The target was 50S ribosomal protein L17 from Candidatus Berkelbacteria, or possibly one domain of it.

Target sequence: MYRVVRALSDFQQTELRSQLTSLVLYEAVTTTSAKARNLVPFSNRFFNTIRNKDLGAKKVAHSTLLDKKAIAKVFEEILPRYKDSETTFVRSLKVANRKGDNAPQTMVALIAPLKVESPKAVEAKEAAKPKAAKPSKKTS

Starting binder: ESYFERFMRLYRRFMRERDKREMRRLFMEMVRIYQGFLQDPPRYNEDNPEEREFPRAFSRMWVTYERRAQ

Structure prediction before any mutation:
Amino acid sequence: MYRVVRALSDFQQTELRSQLTSLVLYEAVTTTSAKARNLVPFSNRFFNTIRNKDLGAKKVAHSTLLDKKAIAKVFEEILPRYKDSETTFVRSLKVANRKGDNAPQTMVALIAPLKVESPKAVEAKEAAKPKAAKPSKKTS
Amino acid sequence: ESYFERFMRLYRRFMRERDKREMRRLFMEMVRIYQGFLQDPPRYNEDNPEEREFPRAFSRMWVTYERRAQ
Repeated sequence: MYRVVRALSDFQQTELRSQLTSLVLYEAVTTTSAKARNLVPFSNRFFNTIRNKDLGAKKVAHSTLLDKKAIAKVFEEILPRYKDSETTFVRSLKVANRKGDNAPQTMVALIAPLKVESPKAVEAKEAAKPKAAKPSKKTS
Repeated sequence: ESYFERFMRLYRRFMRERDKREMRRLFMEMVRIYQGFLQDPPRYNEDNPEEREFPRAFSRMWVTYERRAQ
């Protein structure tokens, strides 16, 4: 059972779906800070619900996301980036207020969309020197 | 100069920077560039490597900031 932030209206839930679709396509979305407060738990729950990639997960993705490219991207590109132990997928950052009405804004973005973003394990394997006659330096 | 080119120029400075205050300043400017990219709606084009790499570079920059600059 999904509990999208208590007491949200149908319009707010539809807006969350639109924002989640943008988050999947562009891996970040900027919205008002109040809306981001709802988007973060909604997004994390969505990604955790669909992570096993079974038939039920595909049905949930089709009923939640508003763009078929987003559905393809989430299963083919986004979910493979995360280990099973990683249950938090998004983070938020307070950004400059919106100019027209000075509304407080928050950017919500995917955490580490590349699994190798913290390459400590990769660097350890690089240092293991499997006796290949080559300079195994990597610039990052 | 494209949004991605501006971003990557600062990315190289950011990755070399050791001073946390300067890292924060670079981070916030790079965030503003990415917001501009998102507001000038990208026509998502899987054939354009910059559009595929930009979100990844942004995520790398953000994770690096959190790990090194707090």

Every structure and outcome you will meet here was computed with a structural model, so each is plausible but untested by experiment.

## Variant 1: late in helix 3

T64->V/E66->G made no real difference to predicted binding. The binder's E66 had lain against the target's R91 and formed a salt bridge with it, which glycine could not do, while V64 only grazed the target's L114. But the binder also shifted: its Y44 met the target's K69, its F58 met A28, and its S59 hydrogen-bonded to E27. Those gains may have offset the lost bridge. We kept the starting design.

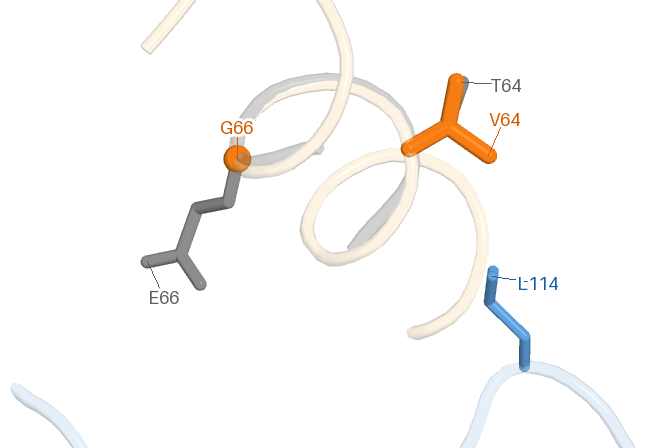
T64->V/E66->G near the target's L114, with the old binder laid onto the new pose; old side chains are gray, new ones orange and target residues blue. Throughout, dashed lines are the polar contacts of just the one model drawn; some don't hold up in repeat predictions, and the text doesn't count them.

## Variant 2: the middle of helix 3

Predicted affinity after S59->F stood level with that of the best design so far. Serine had hardly reached the target's L110, whereas the phenylalanine ring rested on both L110 and R81. As the pose moved, the binder's F58 gained the target's A28, but its W62 let go of S92 and M107. It looked like a trade of one patch for another, and the mutation was not kept.

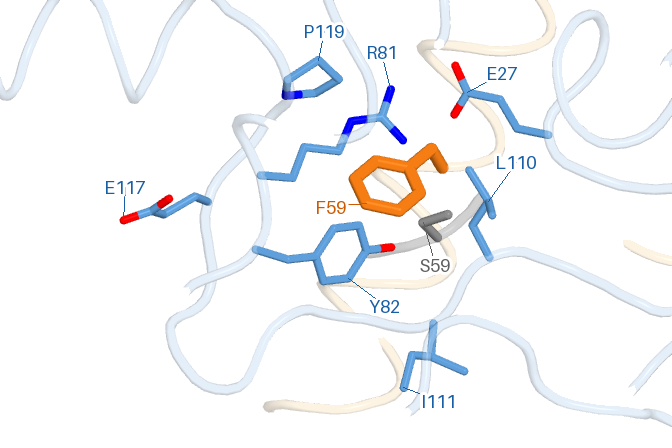
S59->F among target residues including R81, L110 and I111.

## Variant 3: an aromatic in helix 3

Given F58->Y, the binder was expected to hold the target less strongly. Its F58 had sat against the target's M107, and with tyrosine the model could not place the binder reliably. The only addition was a hydroxyl group, so I would infer that this nonpolar spot had little room for it, or no partner to repay its loss of water. F58 stayed.

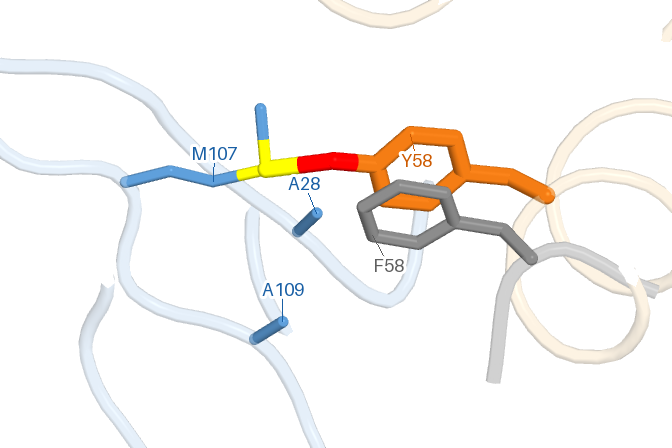
F58->Y beside the target's A28, M107 and A109.

## Variant 4: helix 2 and the following loop

With M28->P/P42->R, predicted binding weakened. The original residues had only brushed the target, M28 at its K94 and P42 at its Y26, yet the variant had no dependable pose. The backbone may explain this: proline inside a helix breaks its hydrogen bonding, and removing proline from a loop loosens it. We could not tell which mattered, and kept neither.

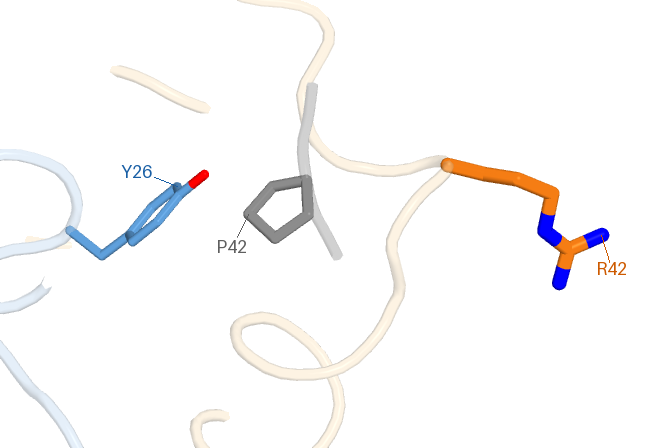
P42->R near the target's Y26, with the variant laid onto the earlier design's pose.

## Variant 5: an aromatic in helix 2

F27->V made the modelled binding weaker. The binder's F27 had leaned on the target's L93, a hydrophobic strand residue, and without the ring no clear docking arrangement emerged. Valine is hydrophobic too, but it was probably too short to cover that leucine, and it suits a helix less well. We retained F27.

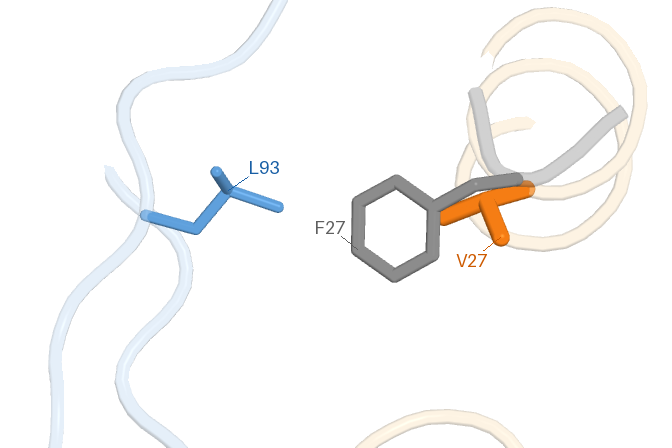
F27->V next to the target's L93.

## Variant 6: early in helix 3

Computed affinity after E51->Q rose above that of the best design so far. Neither residue made lasting contact with the target, so removing the charge presumably acted indirectly. In the shifted pose, the binder's Y44 gained a backbone hydrogen bond to the target's Y26 and settled against K69, while its W62 left M107. A better-seated loop may have been the benefit. This became the best design so far.

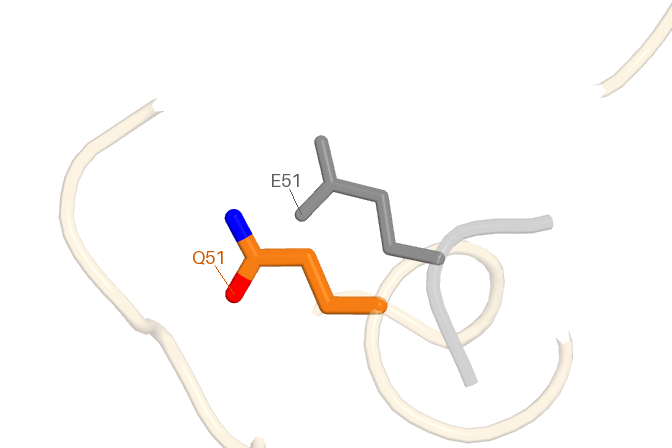
E51->Q, with no target residue close enough to be drawn.

## Variant 7: two positions off the interface

Once it carried M30->Q/N48->D, the binder was predicted to bind more strongly. Position 30 in helix 2 and position 48 in the loop stayed clear of the target before and after. Elsewhere, the binder's R56 was no longer close to the target's R81, perhaps easing repulsion between positive charges, and its P55 lost touch with Y26. The contacts did not really explain the gain. Both mutations were carried forward.

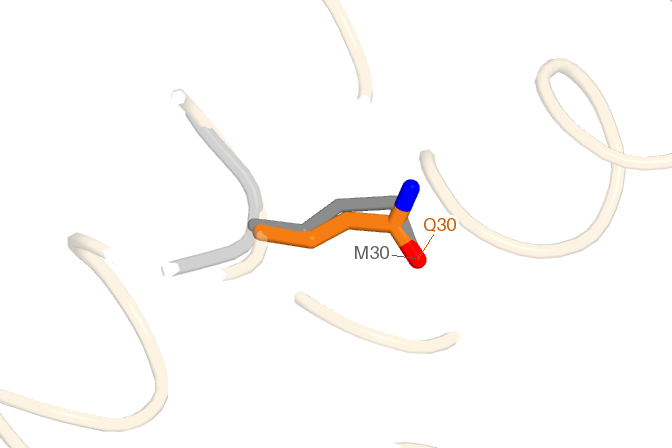
M30->Q, with no target residue near enough to appear.

## Variant 8: helices 1 and 2

With Y3->D/Y34->R, predicted binding improved greatly. Position 3 had no steady contact in either form. The binder's Y34 had hydrogen-bonded to the backbone of the target's Y26 and rested on A28. Arginine kept that bond but lay against M107 instead, and you can see why it might suit: it has a hydrogen-bonding tip on a long, partly nonpolar stem.

The binder's Q35 and S59 also gained hydrogen bonds to the target's backbone, at A96 and A112 respectively, and its W62 reached I111. The mutations came together, so the credit belonged to the pair, and both joined the best design so far.

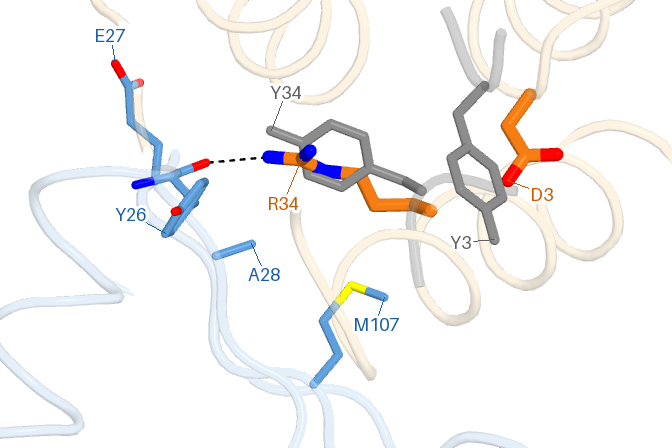
Y3->D/Y34->R, shown with the target's Y26, E27, A28 and M107.

## Variant 9: helices 2 and 3

Q35->E/E66->P made predicted binding far weaker, and left no trustworthy pose. The binder's Q35 had touched the target's V95 and hydrogen-bonded to the backbone of A96. Glutamate cannot donate a hydrogen bond as glutamine can, and it brought a charge to that valine. Proline, meanwhile, removed the salt bridge to the target's R91 and could have distorted helix 3. The first variant had tolerated losing that bridge, so I doubt that loss alone was responsible. Both were dropped.

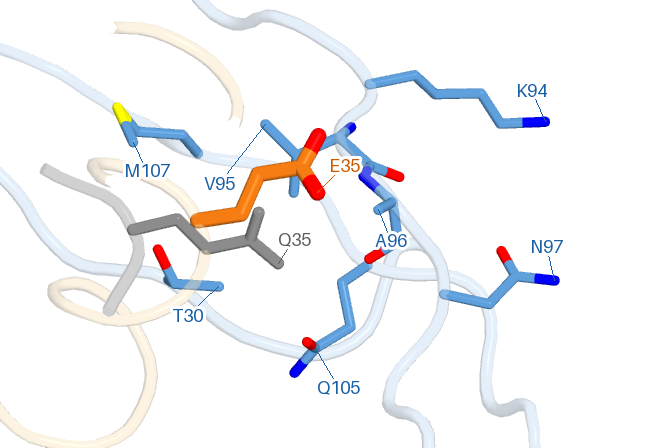
Q35->E near the target's V95, A96, Q105 and M107, with the variant laid onto the earlier design's pose.

## Variant 10: two prolines

Modelled affinity after P42->V/P55->I fell far below that of the best design so far. The binder's P42 had made a backbone hydrogen bond to the target's Y26, and valine lost it. In helix 3, I55 touched Y26 as well as proline's old partner, E27. The pose shifted, and although helix 2 found new contacts, its V31, R34 and Q35 lost their packing on the target's L93, M107 and V95. One or both prolines may have held the binder in register, and both stayed.

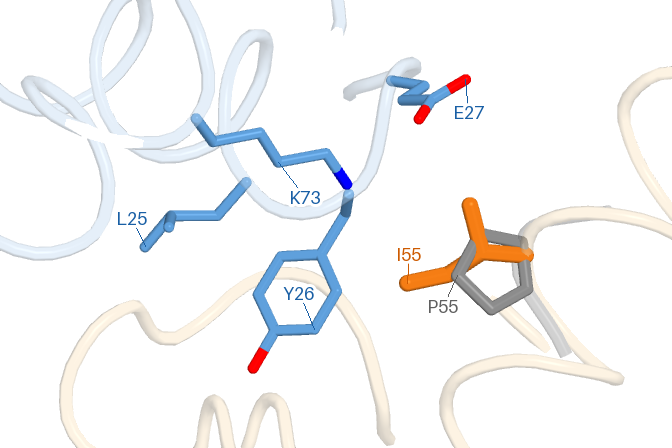
P55->I near the target's L25, Y26, E27 and K73, with the old binder laid onto the new pose.

## Variant 11: the loop tyrosine

Mutated by Y44->K, the binder was expected to bind much less strongly. Its Y44 had nestled against the target's L25, Y26 and K69, with a backbone hydrogen bond to Y26. Lysine kept only L25 and formed a salt bridge with the target's D67, while the binder's Q35 lost its bond to A96. Evidently a new charge pair could not replace a broad ring that met several side chains at once. Y44 remained.

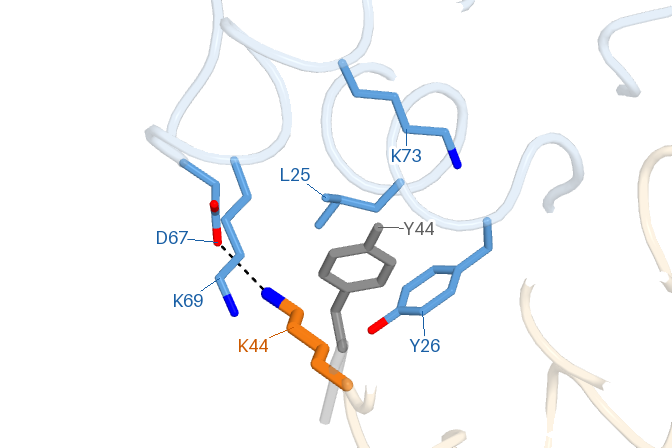
Y44->K among the target's L25, Y26, D67, K69 and K73.

## Variant 12: near the C terminus

With R67->M, computed binding weakened sharply. The binder's R67, in helix 3, had no steady partner on the target, yet the methionine variant could not be docked with confidence. The contacts offered no explanation, although a change in overall charge or helix behavior was possible. We left the arginine in place.

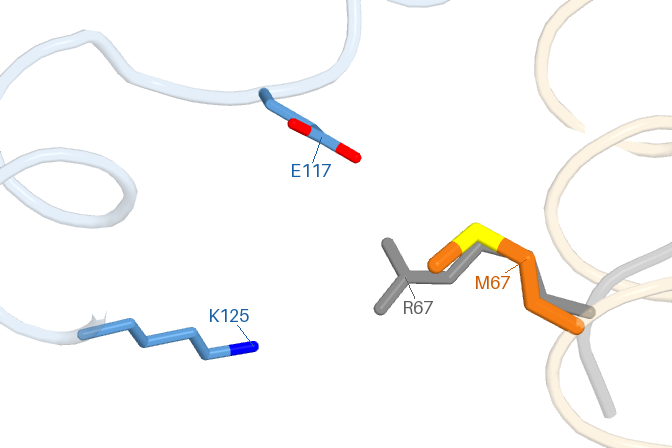
R67->M with the target's E117 and K125, the variant laid onto the earlier design's pose.

## Variant 13: positions 34 and 46

R34->Y/E46->Q made modelled binding much weaker. The restored tyrosine still bonded to the backbone of the target's Y26, but it moved from M107 back to A28. In the loop, E46 had packed against the target's K69 and formed a salt bridge with it, and neutral glutamine did neither. The binder's Q35 also lost its bond to A96. Either mutation could have done the damage, and neither was adopted.

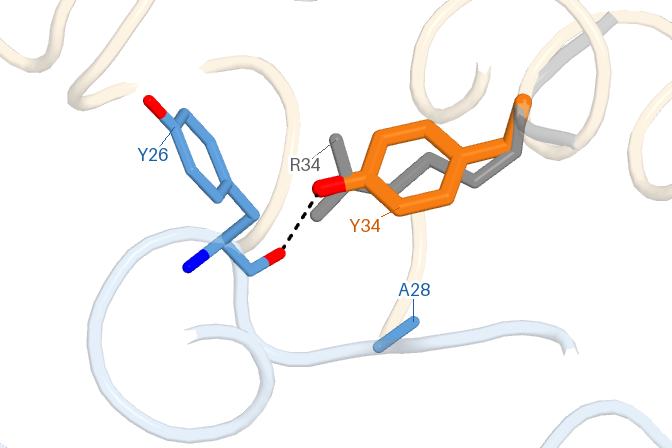
R34->Y beside the target's Y26 and A28, with the old binder laid onto the new pose.

## Variant 14: the loop glutamate

Predicted affinity after E46->W stood far below that of the best design so far. Tryptophan lay against the target's L25 and K69 but could not form the salt bridge. Its neighbors suffered too: the binder's Y44 lost L25, its P42 lost the bond to Y26, and its Q35 lost the bond to A96. The bulky ring may have crowded the loop. Together with the glutamine variant, this suggested that the negative charge mattered, and E46 was retained.

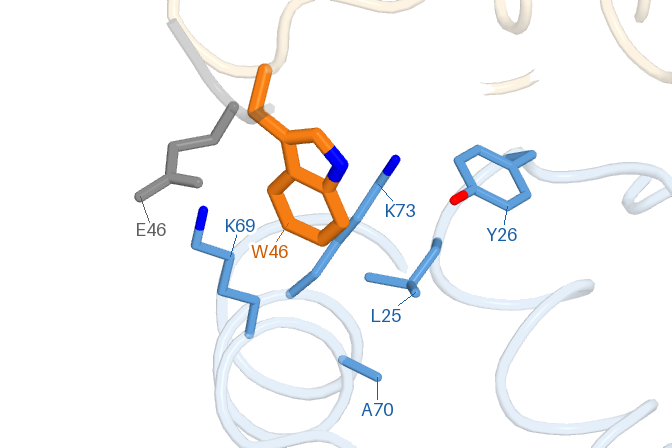
E46->W near target residues including L25, Y26 and K69.

## Variant 15: positions 34 and 44

Carrying R34->K/Y44->M, the binder was predicted to grip the target far less tightly. K34 still lay on the target's M107 but lacked arginine's hydrogen bond to the Y26 backbone. M44 kept packing on L25 and Y26, but lost K69 and its own backbone bond to Y26. The salt bridge from the binder's E46 to K69 went as well. Similar charge and similar greasiness seemed insufficient without the original shapes, though the two effects could not be separated. We kept neither.

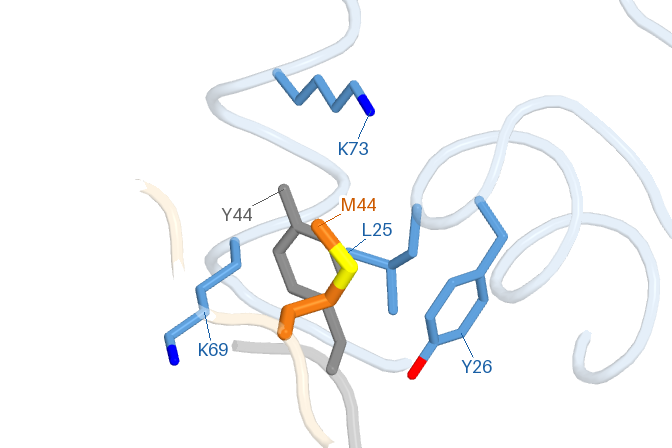
Y44->M among the target's L25, Y26, K69 and K73.

## Variant 16: two positions in helix 3

With F58->E/R60->H, predicted binding dropped steeply and the pose became uncertain. The binder's R60 had made no lasting contact, whereas its F58 had covered the target's M107. Putting a carboxylate against methionine is chemically unfavorable, and would fit the earlier tyrosine result, but histidine may also have contributed. The pair was discarded.

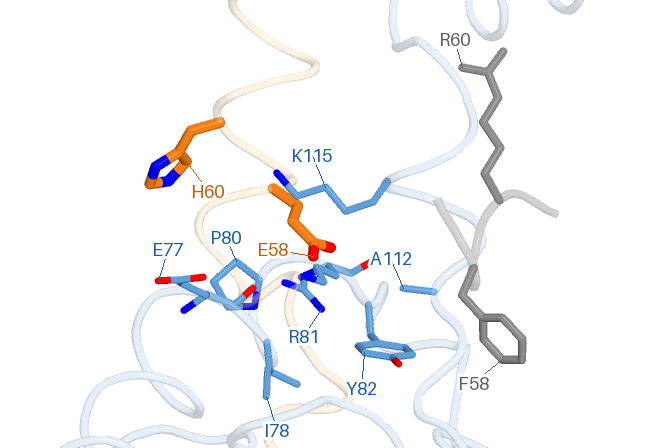
F58->E/R60->H, with target residues including E77, R81, Y82 and A112 and the variant laid onto the earlier design's pose.

## Variant 17: a charge reversal

R56->E left computed binding about the same. Neither residue held a steady contact with the target, and the only gain was the binder's V63 touching the target's L114. By this stage, position 56 seemed fairly indifferent to charge. The best design so far stayed as it was.

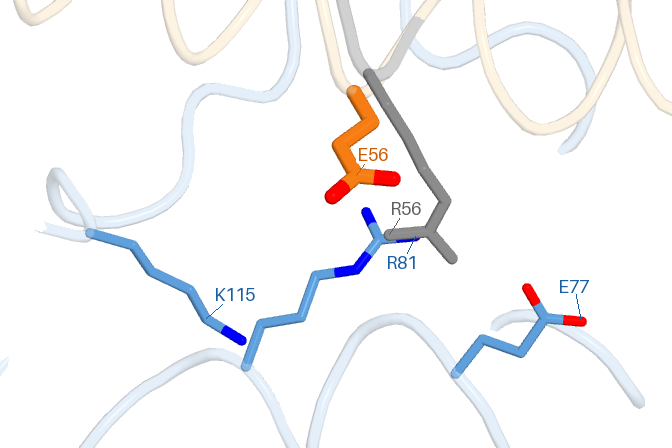
R56->E with the target's E77, R81 and K115.

## Variant 18: positions 52 and 58

Expected affinity after R52->L/F58->Y lay far below that of the best design so far, with no reliable pose. Leucine could not sustain the salt bridge from the binder's R52 to the target's E77, and tyrosine again added a hydroxyl near the target's M107. Since F58->Y alone had weakened predicted binding in the starting design, the cost of losing the bridge remained unclear. Neither was carried forward.

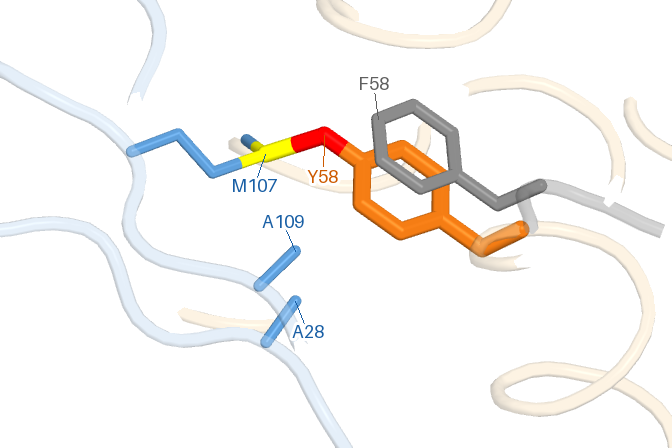
F58->Y alongside the target's A28, M107 and A109.

## Variant 19: positions 31 and 56

When given V31->A/R56->K, the binder was predicted to bind much more weakly, and the model found no convincing placement. In helix 2, V31 had pressed against the target's L93, and alanine would probably leave a gap there. Position 56 had no steady contact and had tolerated a charge reversal, so I suspect the alanine, although it was never tested alone. Both were set aside.

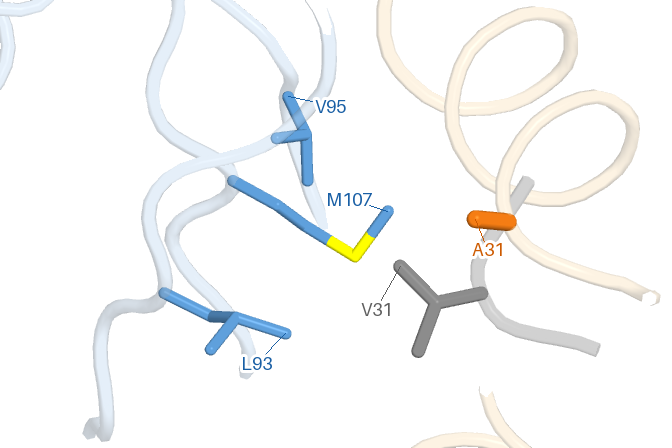
V31->A near the target's L93, V95 and M107, with the variant laid onto the earlier design's pose.

## What the predictions favored

The best design overall was variant 8, carrying Y3->D/M30->Q/Y34->R/N48->D/E51->Q. Its modelled interface was confident, and its predicted binding was far stronger than at the start.

Final binder: ESDFERFMRLYRRFMRERDKREMRRLFMEQVRIRQGFLQDPPRYNEDDPEQREFPRAFSRMWVTYERRAQ

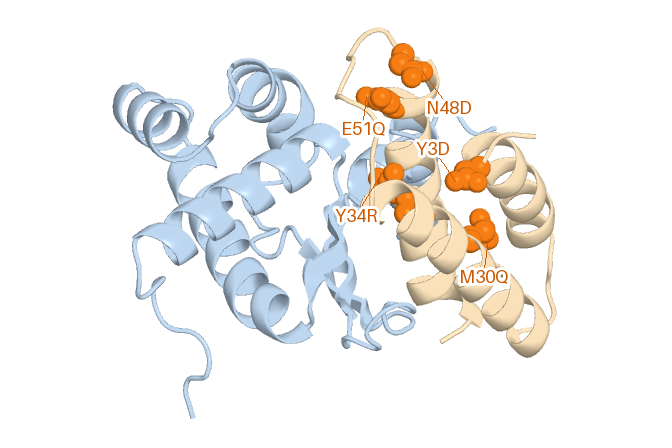
The whole final complex, with the target pale blue, the binder pale orange and the side chains that differ from the start as orange spheres.

So what did this target want? The predictions favored hydrophobic cover for its strands: the binder's F27 and V31 on L93, its L38 and F58 on M107, and its W62 across R91, S92, L93 and I111. Around that core, they favored side chains able to hydrogen-bond to the target's backbone, with R34 reaching Y26, Q35 reaching A96 and S59 reaching A112.

In the binder's loop, they favored proline at 42, a broad aromatic at 44 against the target's L25, Y26 and K69, and an acid at 46 to pair with K69. The binder's R52 and E66 added salt bridges to the target's E77 and R91, though neither was shown to be essential.

The things to avoid, according to the predictions, were smaller side chains facing the target's L93, polar groups at binder position 58, and replacing Y44 or E46, even with residues that made new contacts. Variants that added prolines to helices or removed existing ones also fared poorly, though always alongside a second mutation. And positions off the interface deserved care, since changing them moved predicted binding in both directions.